Researcher: The target is the anti-Pycsar protein Apyc1 from Paenibacillus harenae: MHIRMVGTGSAFAKKFDNNNALLEQDGCCLLIDCGITLPKALYQMGLAFPEIDAVLISHIHADHVGGLEEFAFQMMFKYNRKPVLFIADTLIEPLWEHTLRGGLTQDPLNKLEHFFDVRPIIANTETELFPGLRVKLLPTKHIPNKPSYSFLFNDRFFYSADMRFDKELLLRLADGGVQTIFHDCQLEEPGVVHASLNELLTLPESVQKKTWLMHYGDTIDQYQGRTGHMRIVEPQRRYEV

The starting design is a 63-residue minibinder: RPLTPEERREKELVERLWREWGEYRERRARENPDDDLDDPYTDAFNPEAFERFQREFLKKYRR

A model of the two together, with the target as the first chain:
């Protein structure tokens, strides 16, 4: 598997595009989240929408779903294709009713499945997305009372998306054979809906060495050499995971 | 749950819209060599073009 972060920015970062990723396995390309900045960032990378074989959504916030309206219309109008959407079953109705309906509805088009090939996923169950690419959606805490998911790919790569610090989960994942962790990181204290850098620094050295920081603010340059044994994901750089 | 007859009719209308939009795009590309289907940056298949197609489509199937 190879991953490129399209962007590594926190929700309001201006120096970095939204924390969205391209995960590639055996010639298939998965987009992990599709935020407001994704369509332009994809263009700047020299990529077109149909190079994405499917989209996987972690949760409903603008930096993770705010580009889906443009993605749907681009695929429909320019390519005459429904994009594949992998999404937790709990997110489907609120994604349509509270986020996409107002912009996508255009008589006679008035349902999510009119725009996407919707593929519901049950959390905590292993699902094959493509040949050789499996995911387990782990319910993780982010915003109280809103469903949010982290991703375990092929039992070896953990992608946090947006989650609070959960040391015991990360220790279990490392003990369970996870080789690489991409984890969101709030640079400032205290961590409320994201793990803070100081919280992540409490991880054992062996786990820190597997951990790469993403979803960070514009001041990340001030933290070079201050991340313990953890490394910082560079946007658009290709990593083997 | 099974679709009602109305829901099935609406599903079939949407499926036909997708198919006929594709046919319109292909026909336009054949008749206008400068409108390249493979150009990701062309503005020929934009929201305004789709809206004009959609109006004619609905007139045809909602009489």

Where does it sit?

Modeller: Two binder helices and their connecting loop lie against target Met76–Lys82, Gln106–His114 and a patch around Tyr43. Binder Val14 and Leu17 cover target Pro108 and Leu109, while binder Trp18, Trp21 and Phe50 gather around target Met76 and Phe77. All structures and binding changes here are computed, not measured.

Researcher: How does Glu10→Thr/Lys11→Asp/Trp18→Tyr/Arg25→Gln fare in the first helix?

Modeller: Glu10 and Lys11 have no stable partners. Trp18 contacts target Met76, Asn80, Arg81, Lys82 and His114, and Arg25 reaches target Phe77 through Asn80. Computed binding goes up, making this the incumbent, the design that later swaps build on. Asp11 forms a salt bridge with target Lys111 and a hydrogen bond to His114. Tyr18 and Gln25 preserve hydrogen bonds to the target backbone, while Thr10 only grazes the surface. The new charge pair plausibly helps, but no swap is isolated.

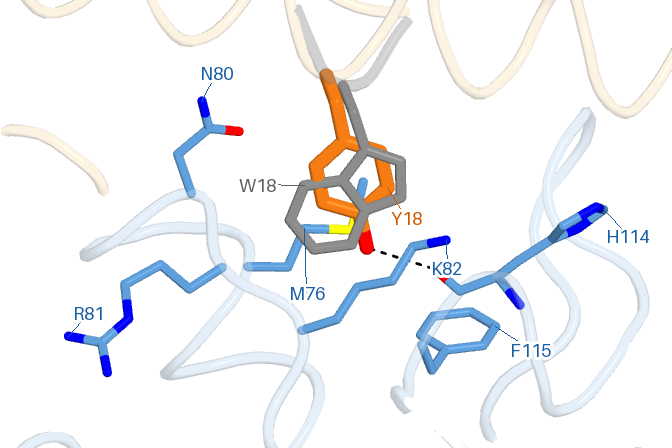
Trp18→Tyr, with the old side chain gray, the new one orange, and target Met76, Asn80, Lys82 and His114 blue. Dashes in these pictures mark polar contacts in a single prediction; the text counts only contacts that most of the models share.

Researcher: What about Tyr18→Trp/Leu58→Lys?

Modeller: Tyr18 rests against target Met76, Asn80 and Lys82 and hydrogen-bonds to the His114 backbone. Leu58, in the second helix, covers target Asp107 and Pro108. The calculation disfavors this step. Trp18 keeps the tyrosine's partners, but Lys58 finds none, so lost nonpolar packing is a likely cost.

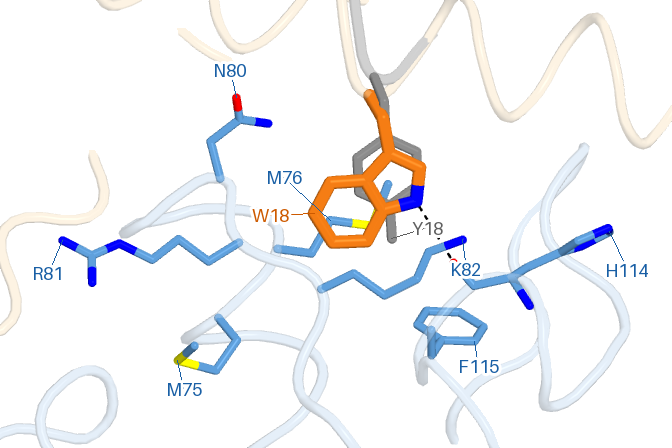
Tyr18→Trp beside target Met76, Asn80, Arg81 and His114.

Researcher: And Tyr18→Asn/Gly22→Leu?

Modeller: Tyr18 fills the site beside target Met76, and Gly22, a turn along, brushes target Asn80. Computed binding goes down sharply. Leu22 meets Asn80, but Asn18 hardly reaches the target, and binder Trp21 loses contact with target Met76 and Asn80. Asparagine is probably too small, and leucine may crowd its neighbors.

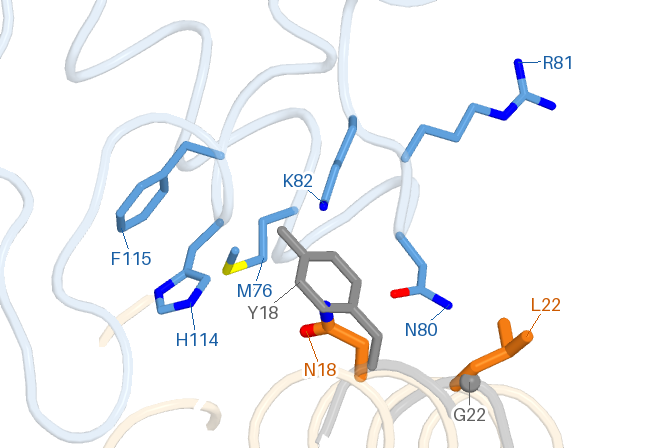
Tyr18→Asn/Gly22→Leu near target Met76, Asn80 and Lys82.

Researcher: What does Gln25→Arg/Thr42→Pro do?

Modeller: Gln25 hydrogen-bonds to the backbone of target Phe77 and Lys78, and loop residue Thr42 skims Lys78. Computed binding is essentially unchanged, so the incumbent stays. Arg25 holds only Lys78, while Pro42 engages target Tyr43, Lys78 and Tyr79. Those gains may be offset by contacts lost at binder Tyr18 and Trp21.

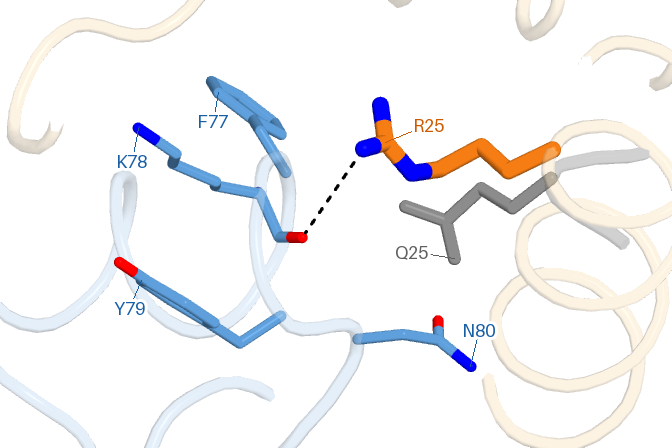
Gln25→Arg alongside target Phe77, Lys78, Tyr79 and Asn80.

Researcher: Consider Val14→Gln/Tyr41→Trp/Phe45→Ile/Pro47→Gln.

Modeller: Val14 nestles against target Pro108, Leu109 and His114. In the loop, Tyr41 contacts target Tyr43 and Leu47, and Phe45 grazes target Phe77 and Lys78. Pro47, in the second helix, leans on Phe77. The set is computed to be strongly unfavorable. Gln47 still meets Phe77, but Gln14 retains only His114, and Trp41 and Ile45 lack steady partners. Putting a polar side chain on the hydrophobic Pro108–Leu109 patch is one likely problem, and losing the tyrosine's contacts is another.

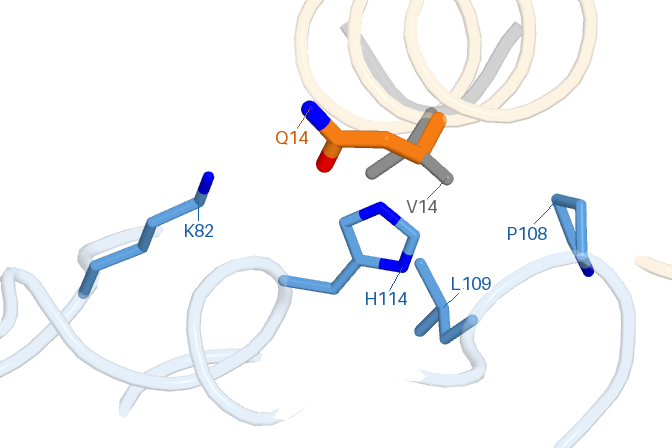
Val14→Gln next to target Pro108, Leu109 and His114.

Researcher: How about Gln25→Phe/Tyr41→Ile/Phe45→Tyr/Gln54→Leu?

Modeller: Gln25 and Tyr41 both hydrogen-bond to target backbone, and Phe45 is peripheral. Gln54, in the second helix, hydrogen-bonds to target Gln106 and Asp107. The calculation shows no clear preference, and the incumbent stands. Phe25, Ile41, Tyr45 and Leu54 lie against target Lys78, Tyr43, Glu70 and Gln106, respectively. New packing may roughly repay the lost hydrogen bonds.

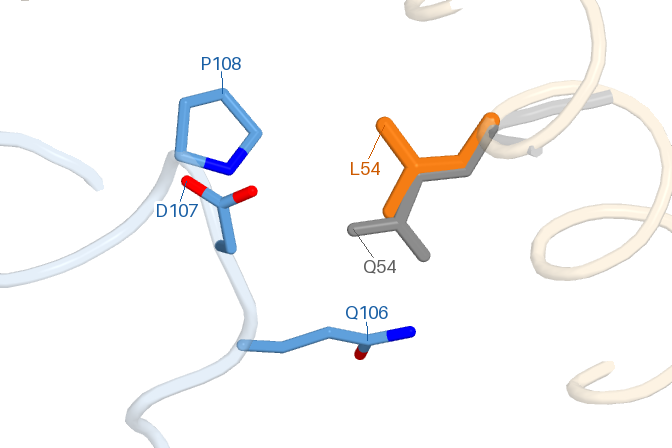
Gln54→Leu with target Gln106, Asp107 and Pro108.

Researcher: What happens with Leu37→Arg/Asp39→Val in the loop?

Modeller: Leu37 lightly touches target Lys78, which also hydrogen-bonds to the backbone of binder Asp39. Computed binding goes down steeply, and the binder can no longer be placed reliably, so contacts cannot explain the result. Making the loop more positive near a target lysine is a possible cause.

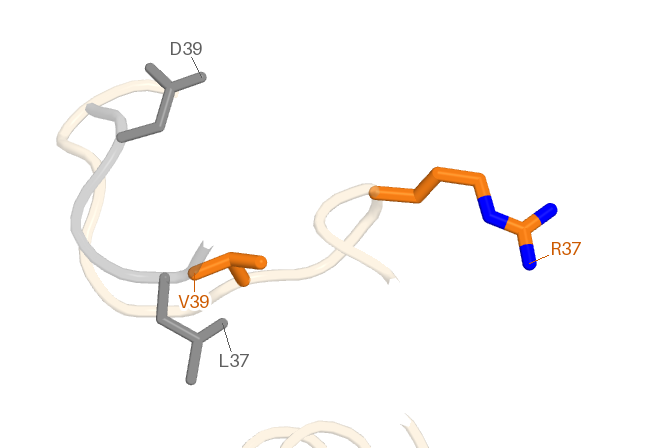
Leu37→Arg/Asp39→Val, with the old binder overlaid on the new pose and no target residue near enough to draw.

Researcher: And Glu51→Asn/Arg52→Ala in the second helix?

Modeller: Neither original residue contacts the target consistently. The pair is slightly favored by the calculation and joins the incumbent. Asn51 hydrogen-bonds to target Gln106, while Ala52 stays free. Pairing the two amides may supply the small gain, despite some lost loop contacts.

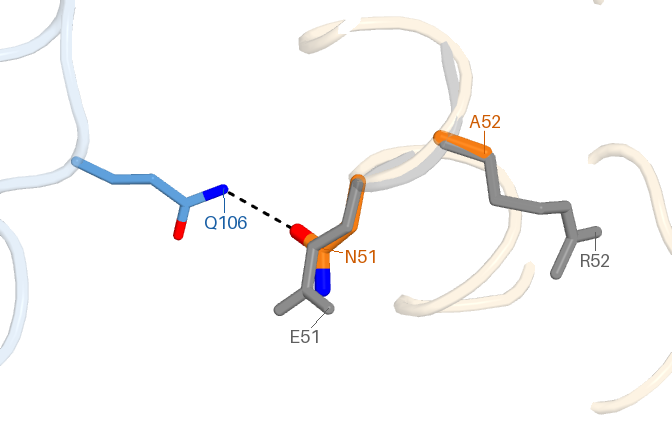
Glu51→Asn/Arg52→Ala with target Gln106.

Researcher: What comes of Val14→Ser/Gly22→Thr/Gln25→Glu/Arg62→Ile?

Modeller: Val14 covers the hydrophobic patch, Gly22 adjoins target Asn80, and Gln25 holds target backbone. Arg62, in the tail, forms a salt bridge with target Asp107. The calculation heavily disfavors this step and gives no trustworthy placement. Less nonpolar surface, a lost hydrogen-bond donor and a broken charge pair could each contribute.

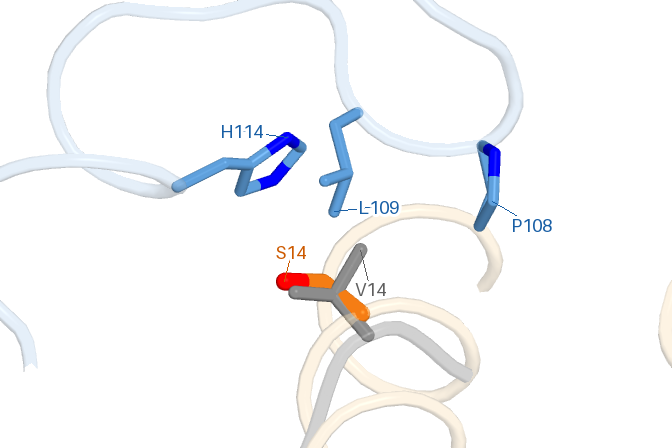
Val14→Ser shown with target Pro108, Leu109 and His114.

Researcher: How does Thr10→Glu/Tyr18→Arg compare?

Modeller: Thr10 brushes target Pro108, Asn110 and His114, while Tyr18 spans target Met76, Asn80 and Lys82. Computed binding goes far down. Glu10 remains marginal. Arg18 keeps Met76 and makes backbone hydrogen bonds, but no longer packs against Asn80 or Lys82, and binder Trp21 loses contacts too. A flexible cation probably replaces a ring poorly, especially beside target Arg81 and Lys82.

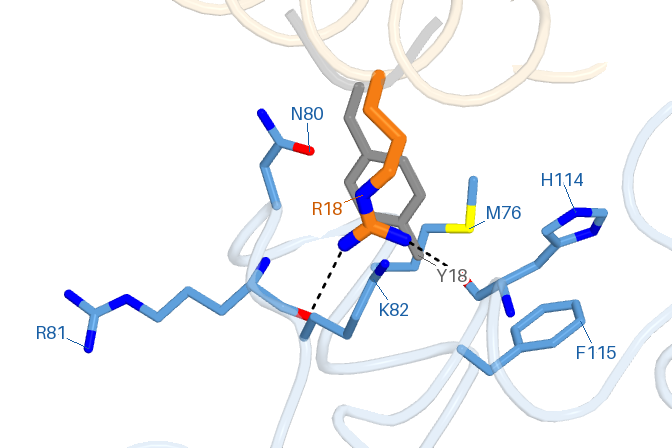
Tyr18→Arg among target Met76, Asn80, Arg81, Lys82 and His114.

Researcher: Take Trp21→Phe/Gly22→Leu/Asp38→Trp/Phe50→Trp.

Modeller: Trp21 hydrogen-bonds to the backbone of target Met76 and Phe77, residues that binder Phe50 also covers. Gly22 borders target Asn80, and the backbone of loop residue Asp38 bonds to target Lys78. This combination is computed to be very unfavorable, with a pose too uncertain to read. Phenylalanine lacks tryptophan's ring NH donor, and the other swaps all add bulk, so either change could matter.

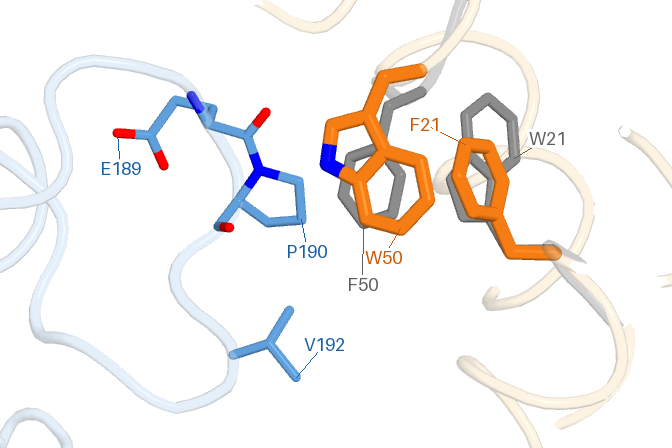
Trp21→Phe/Phe50→Trp, with the old binder overlaid on the new pose near target Glu189, Pro190 and Val192.

Researcher: What about Thr42→Ser/Gln54→Leu?

Modeller: Thr42 has no lasting contact in the incumbent, and Gln54 hydrogen-bonds to target Gln106 and Asp107. Computed binding goes up, and both swaps are kept. The Ser42 backbone bonds to target Lys78, and nearby loop residues gain target Gly46 and Ala48. Leu54 rests on Gln106 without the hydrogen bonds, and binder Leu58 disengages. The loop may seat better, though credit is uncertain: Leu54 also appears in an earlier, neutral step.

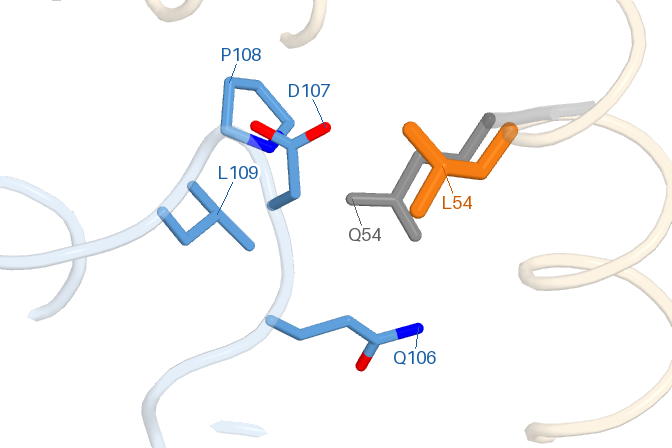
Gln54→Leu beside target Gln106, Asp107, Pro108 and Leu109.

Researcher: And Leu17→Phe/Tyr18→Leu?

Modeller: Leu17 bridges target Met76 and Pro108, and Tyr18 contacts target Met76, Asn80, Lys82 and His114. The pair is strongly disfavored by the calculation. Phe17 makes no persistent contact, and Leu18 gives up Lys82 and His114. Shape and the tyrosine hydroxyl seem to matter beyond hydrophobicity alone.

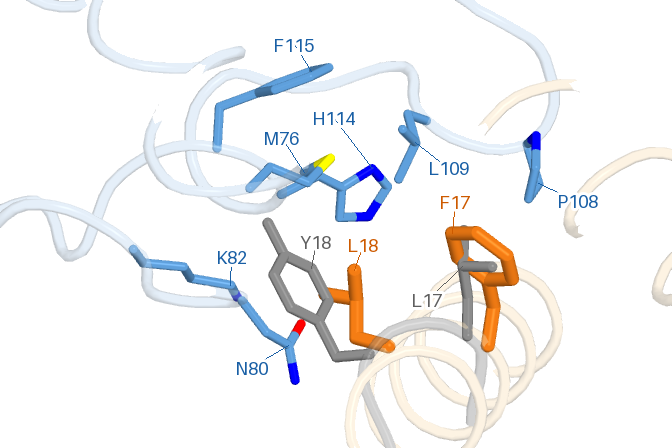
Leu17→Phe/Tyr18→Leu near target Met76, Lys82, Pro108 and His114.

Researcher: What does Asp11→Gln/Leu54→Tyr do?

Modeller: Asp11 pairs with target Lys111 and His114, and Leu54 lies on target Gln106. Computed binding goes down. Gln11 loses the salt bridge and scarcely reaches His114. Tyr54 adds contacts with target Asp107, but binder Asn51 loses its bond to Gln106. The missing polar interactions probably outweigh what the ring adds.

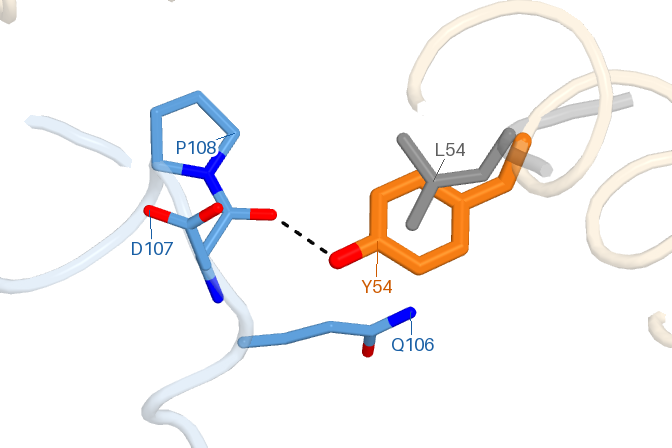
Leu54→Tyr next to target Gln106, Asp107 and Pro108.

Researcher: Which design comes out best overall?

Modeller: The one carrying Glu10→Thr/Lys11→Asp/Trp18→Tyr/Arg25→Gln/Thr42→Ser/Glu51→Asn/Arg52→Ala/Gln54→Leu. Its computed binding is far above the starting design's, with moderate confidence in the predicted interface. Its sequence is: RPLTPEERRTDELVERLYREWGEYQERRARENPDDDLDDPYSDAFNPEAFNAFLREFLKKYRR

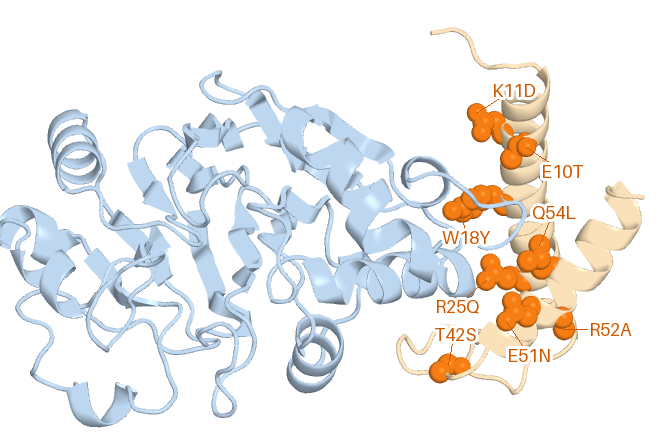
The whole final complex, with the target pale blue, the binder pale orange and side chains that differ from the start as orange spheres.

Researcher: So what does this target want from a binder?

Modeller: Swaps always come in groups here, so individual preferences are inferred. The predictions favor an aromatic core around target Met76 and Phe77, made of binder Tyr18, Trp21 and Phe50, with the first two donating hydrogen bonds to target backbone. They favor aliphatic Val14 and Leu17 against target Pro108, flanked by complementary charges: binder Asp11 for target Lys111, and binder Arg62 for target Asp107. The preferred loop offers its backbone to target Lys78 and its Tyr41 to target Tyr43, while binder Asn51 and Leu54 meet target Gln106. Binder position 25 appears more tolerant. The predictions argue against nonaromatic residues at binder position 18, polar ones at 14, added bulk at 22, and a more positive loop near target Lys78.